The target is a penicillin-binding C-terminal domain-containing protein from an Acidobacteriota bacterium.

Target sequence: MRVLAVVAIAAAASCGSTAGGSASKEPDPNNELPLGYVDMPSANAVVPPQFPAAGWALDDTGIDVVRLYVDGKYVASTHLEADRPDVSKAFPQYTAEGNKHGWQAMLKVDRPGPHTLIVQAVDKAGATRDLGVVPFIVKP

Starting binder: QSPPSKYLKGIQQFIFYDPDLSEEEFLEIMRKKLEELGADEETIEDVLLQIKSVRRFYLREVRKQ

Modelled complex:
């Protein structure tokens, strides 16, 4: 399937722990907390069948990829490539260089009506964290 | 949990409405809407930067189709 396909939808890159912590789906014995948010779409936003999703993420070990799921199905991956100096100002305790904390992905959802977006950050250790669970509505 | 995220809810649909607006015209309209919502100047600048980036991304991706 072409990454550019509608269809599918957007190309993205995708190409030691000891003490208890937890991952989003499974216990992770020692995980630093990724932080993030889904800015677009906002909850119950009405969107056309092709629309952007966007937000931010922070992790002190680095974010490998951001994965997007619609109605439980994987649809896209993206990376932190957008400038978010507002995020740097809000969370100065994160020491990653630069302001590149933002992610953007194009989604295509042809069926009208209610859907659910899940956005998940994956850090460099392979641990996952949900950044948001966002209901949205596709125009007829 | 970006500080400007509540203002984005009020304006994000406008990305879709007028793709023919120049970026300058679009941002001027969005600035006025953010002022109506009570955002201060620093917040307006942060939100405008973000929605400019998302609109550029959206328009570029739509043209690939």

All structures and binding outcomes here are predictions, with no laboratory measurement behind them.

## Mutant 1

The first mutations were P4K/Q12L/Y58F. In the starting binder, P4 touched target D86, Q12 hydrogen-bonded to target S42, and Y58 lay against target F51, P52 and M106.

Predicted affinity decreased, so the start remained the current lead. K4 hardly reached D86, L12 traded the hydrogen bonds for contact with target D39 and M40, and F58 lost F51. Any of these could have contributed.

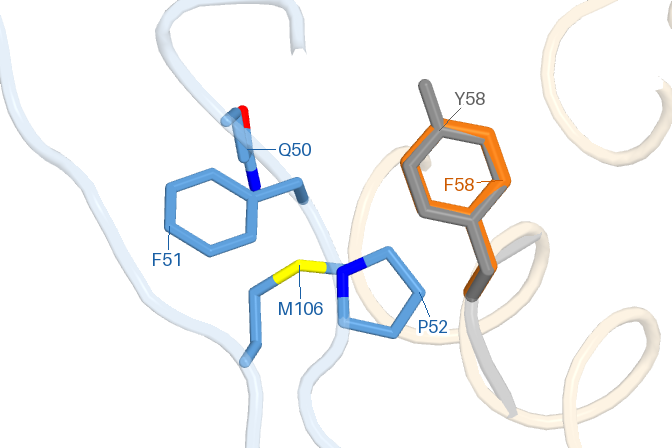
Y58F near target F51, P52 and M106, with the old binder overlaid on the new pose (old side chain gray, new orange, target blue). These views use one predicted model apiece and draw its polar contacts as dashes; the text follows the consensus of the predictions, so the two can differ.

## Mutant 2

E42D shortened a helix 3 side chain that formed a salt bridge with target K89.

Predicted binding was essentially unchanged, and E42 stayed. D42 made no lasting contact, suggesting that this bridge was dispensable.

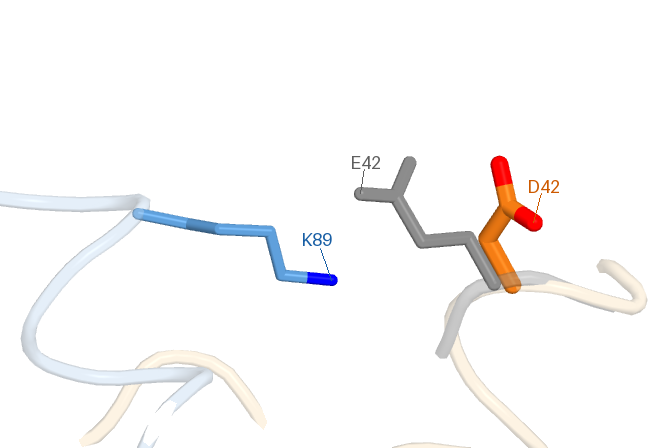
E42D beside target K89.

## Mutant 3

Q12K/Q50T/Q65H altered binder Q12, the partner of target S42; binder Q50, which hydrogen-bonded to target D39 and touched R84; and binder Q65, which rested on target Q50.

The modelled interaction held steady, and nothing was kept. K12 and H65 contributed little contact, but T50 hydrogen-bonded to R84, and binder S2 and S5 bonded to D39, perhaps compensating.

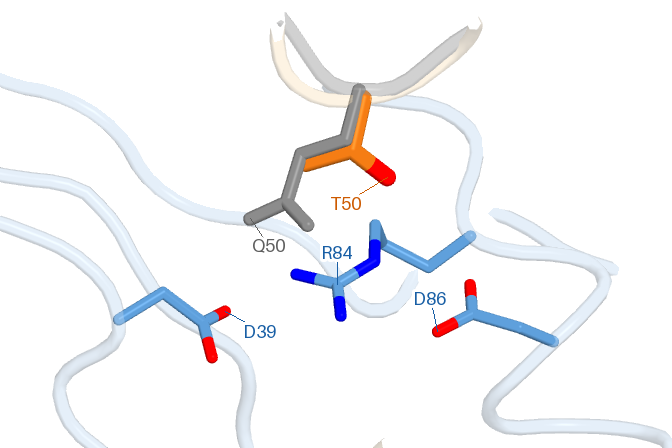
Q50T with target D39, R84 and D86.

## Mutant 4

S53N/Y58D/Q65P replaced the binder's hydrogen-bond partner for target Q104, its ring against target F51, P52 and M106, and its contact with target Q50.

This was a far poorer predicted binder and was discarded. It could not be placed reliably on the target. Putting aspartate against a nonpolar patch is a plausible cause, though it was not tested alone.

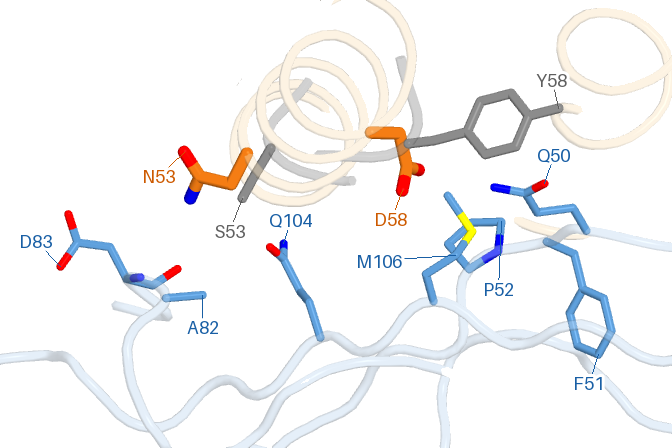
Y58D and S53N overlaid on the earlier pose, near target P52, Q104 and M106.

## Mutant 5

L8R/Q12E put charges on helix 1, where L8 contacted target D39 and Q12 bonded to target S42.

Predicted affinity scarcely moved, leaving the current lead in place. E12 preserved the hydrogen bonds and added contact with target M40 and P41. R8 still touched D39 but approached target R84, whose like charge may have offset any gain.

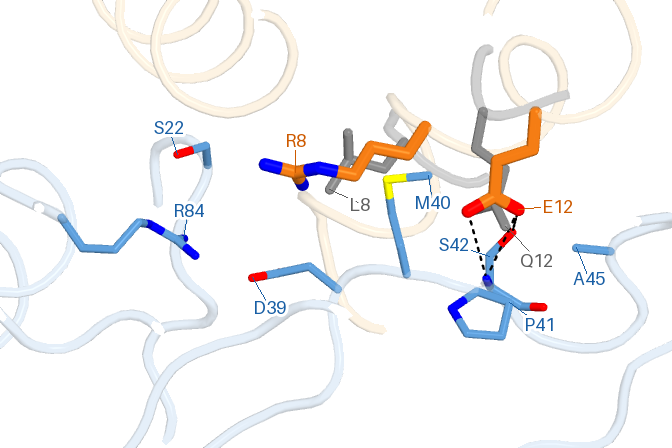
Q12E and L8R near target D39, M40, S42 and R84, with the old binder overlaid on the new pose.

## Mutant 6

K9P replaced a helix 1 lysine that only grazed target S42.

The mutant was level by the score and was not adopted. P9 settled against S42, a small contact that apparently added little.

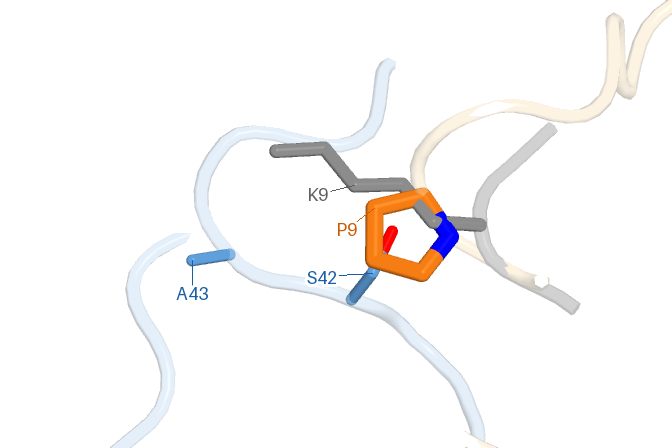
K9P beside target S42 and A43.

## Mutant 7

Q50F/V62I changed helix 3. Binder Q50 bonded to target D39 and touched R84, while V62 brushed target Q50 and M106.

The modelled interaction got stronger, and this became the current lead. F50 gave up the hydrogen bond but lay against target D39, A54 and R84; I62 remained peripheral. The ring is the likelier contributor, since it can cover both alanine and the flat face of arginine, but the mutations were not separated.

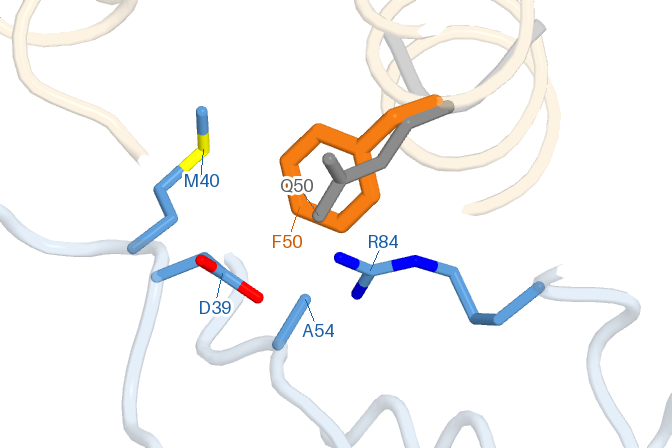
Q50F among target D39, M40, A54 and R84.

## Mutant 8

S53N/Y58H revisited binder S53, bonded to target Q104, and Y58, resting on target P52 and M106.

Predicted binding was comparable, so neither was retained. N53 nearly lost Q104, whereas H58 preserved both contacts. That N53 was tolerated here shifts suspicion in mutant 4 toward Y58D or Q65P.

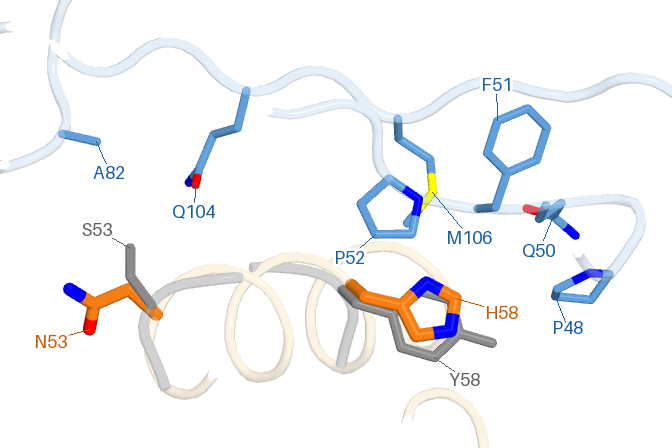
Y58H and S53N near target P52, Q104 and M106.

## Mutant 9

Q12N/V54W shortened the binder residue touching target M40 and S42, and enlarged the one touching target P52.

The pair was predicted to diminish binding and was dropped. N12 lost its contacts, W54 reached target D39, M40 and A54, and the binder shifted. Tryptophan may have been too bulky for the original fit, although N12 could share responsibility.

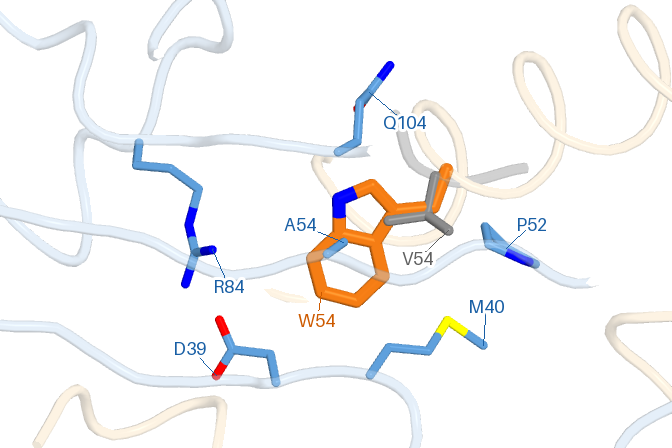
V54W among target D39, M40, P52 and A54.

## Mutant 10

L8F introduced a ring where binder L8 met target D39.

Predicted affinity stayed about the same, and leucine remained. F8 also reached target M40, but the binder moved, exchanging contacts with target P48 and F51 for others with V46 and V47. Gains and losses may have cancelled.

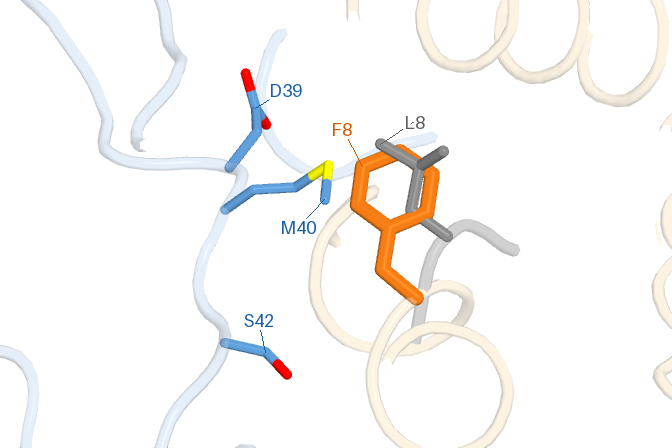
L8F with target D39, M40 and S42.

## Mutant 11

Next came P4F/Q12E/F57L. Binder P4 now had no stable contact, Q12 engaged target M40 and S42, and F57 spanned target P52, Q104, A105 and M106.

This better predicted binder became the current lead. F4 covered target R84 and D86, E12 kept the S42 hydrogen bonds, and L57 retained Q104 and A105. Binder F50 also gained target M40. Added packing around R84 may explain the gain, but no single mutation can be credited.

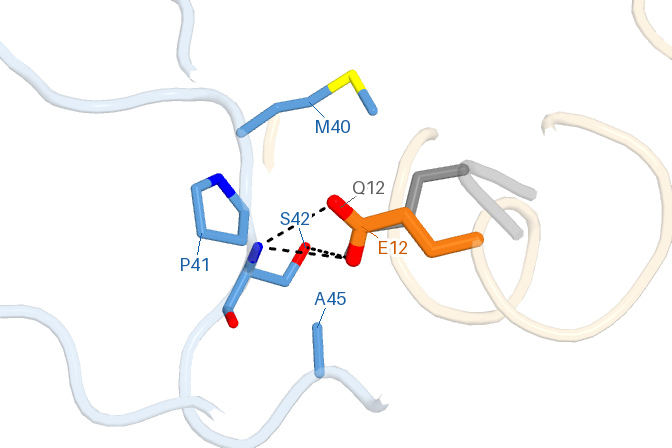
Q12E with target M40, P41, S42 and A45.

## Mutant 12

I62R placed a charge at a binder position that skimmed target M106.

The modelled interaction was much as before, and I62 stayed. R62 only brushed target Q50 and M106, consistent with a position outside the main interface.

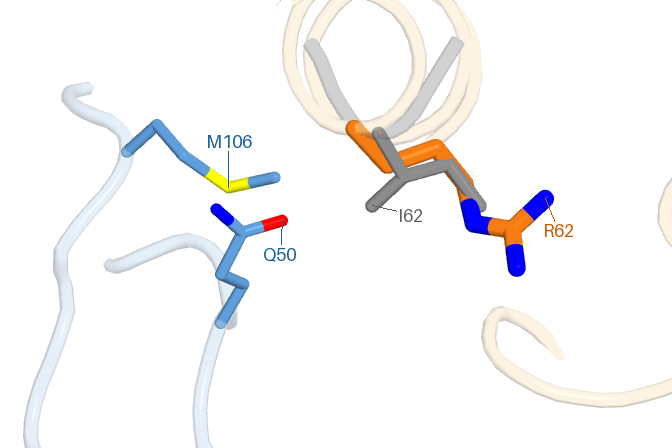
I62R near target Q50 and M106.

## Mutant 13

L8S/L49F/Y58T changed binder L8, against target D39; L49, against target P85; and Y58, against target F51, P52 and M106.

Predicted affinity decreased sharply, and the mutant was set aside. F49 touched target D83 and P85, but S8 lost D39, T58 kept only M106, and binder F4 left target R84 and D86. Shrinking the side chains at 8 and 58 probably removed useful packing, though their effects cannot be separated from L49F.

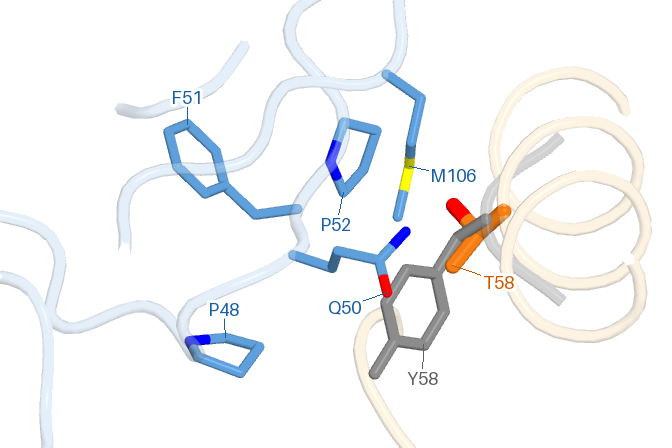
Y58T near target F51, P52 and M106.

## Mutant 14

F4Y/F50I altered binder F4, on target R84 and D86, and F50, on target D39, M40, A54 and R84.

The result was about equal by the score, and both phenylalanines stayed. Y4 kept only D86 and I50 only R84. The contacts do not explain why these losses cost so little.

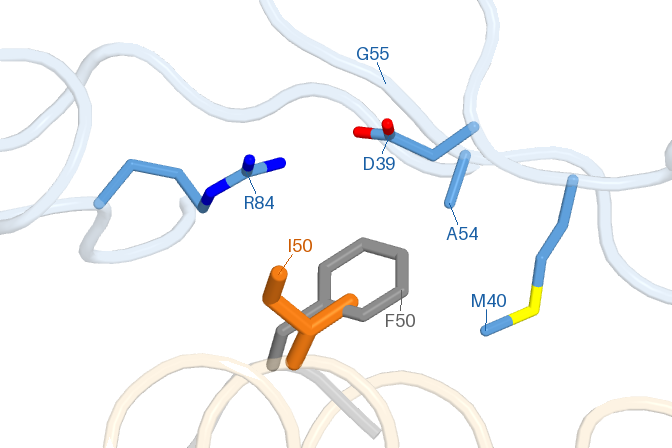
F50I with target D39, M40, A54 and R84.

## Mutant 15

D46V removed a binder carboxylate that touched target D86 and formed a salt bridge with target K89.

Predicted binding showed no clear change, so D46 remained. V46 still touched D86. As in mutant 2, one bridge to K89 appeared expendable.

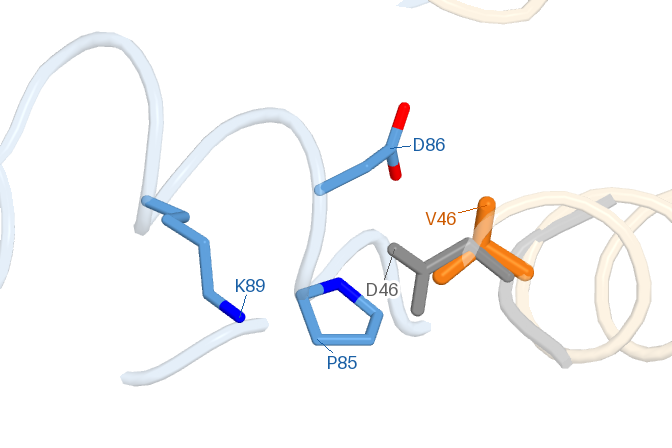
D46V near target P85, D86 and K89.

## Mutant 16

F16Q replaced a binder loop residue lying against target M40 and P52.

Predicted affinity increased, making this the current lead. Q16 had no persistent target contact, and binder Y58 lost P52. The contacts do not account for the gain, although a polar residue might suit this loop better.

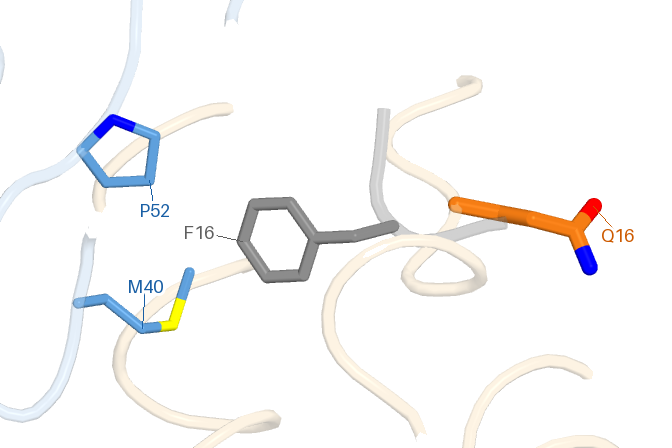
F16Q near target M40 and P52.

## Mutant 17

E61L put a hydrophobic side chain where binder E61 touched target M106.

The modelled interaction got weaker, and glutamate was kept. L61 still met M106, now joined by binder L57, but binder V54 lost target M40 and Q65 lost its hydrogen bond to target Q50. Those indirect losses may have outweighed the local hydrophobic match.

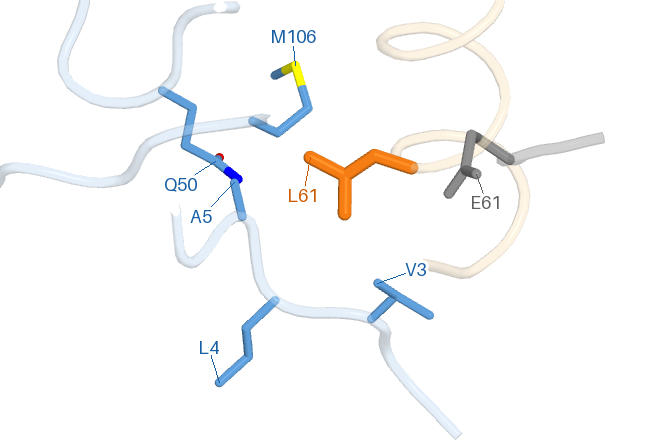
E61L near target Q50 and M106.

## What the target wants

The best design was mutant 16, carrying P4F/Q12E/F16Q/Q50F/F57L/V62I. It was a far better predicted binder than the start, with a confidently modelled interface.

Final binder: QSPFSKYLKGIEQFIQYDPDLSEEEFLEIMRKKLEELGADEETIEDVLLFIKSVRRLYLREIRKQ

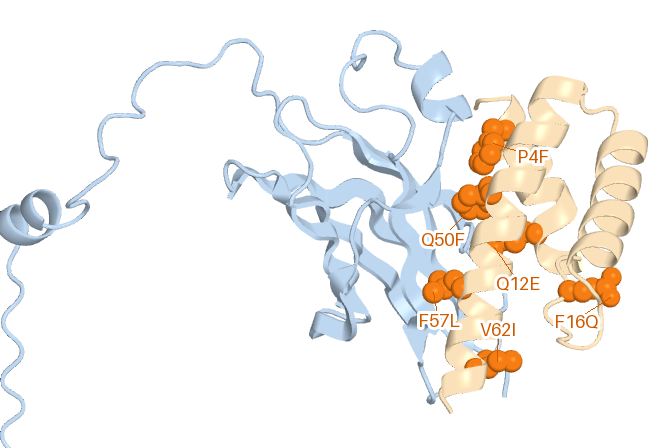
The final complex, with the target pale blue, the binder pale orange and the mutated side chains as orange spheres.

The predictions favor hydrophobic packing from helices 1 and 3 over target D39, M40, A54 and R84. Phenylalanines at binder positions 4 and 50 supplied it, though tyrosine and isoleucine, respectively, were tolerated together. Binder L8, L49, V54 and L57 completed the surface. Position 58 seemed to prefer tyrosine or histidine near target M106.

Among polar positions, the predictions favor glutamate or glutamine at 12 to reach target S42, glutamine at 16 and glutamate at 61. Binder E42 and D46 paired with target K89, and S53 with target Q104, but each could be changed with little predicted cost.

Leucine at 61 is best avoided. So, less certainly because they came with other mutations, are aspartate or threonine at 58, serine at 8, tryptophan at 54, and leucine or asparagine at 12.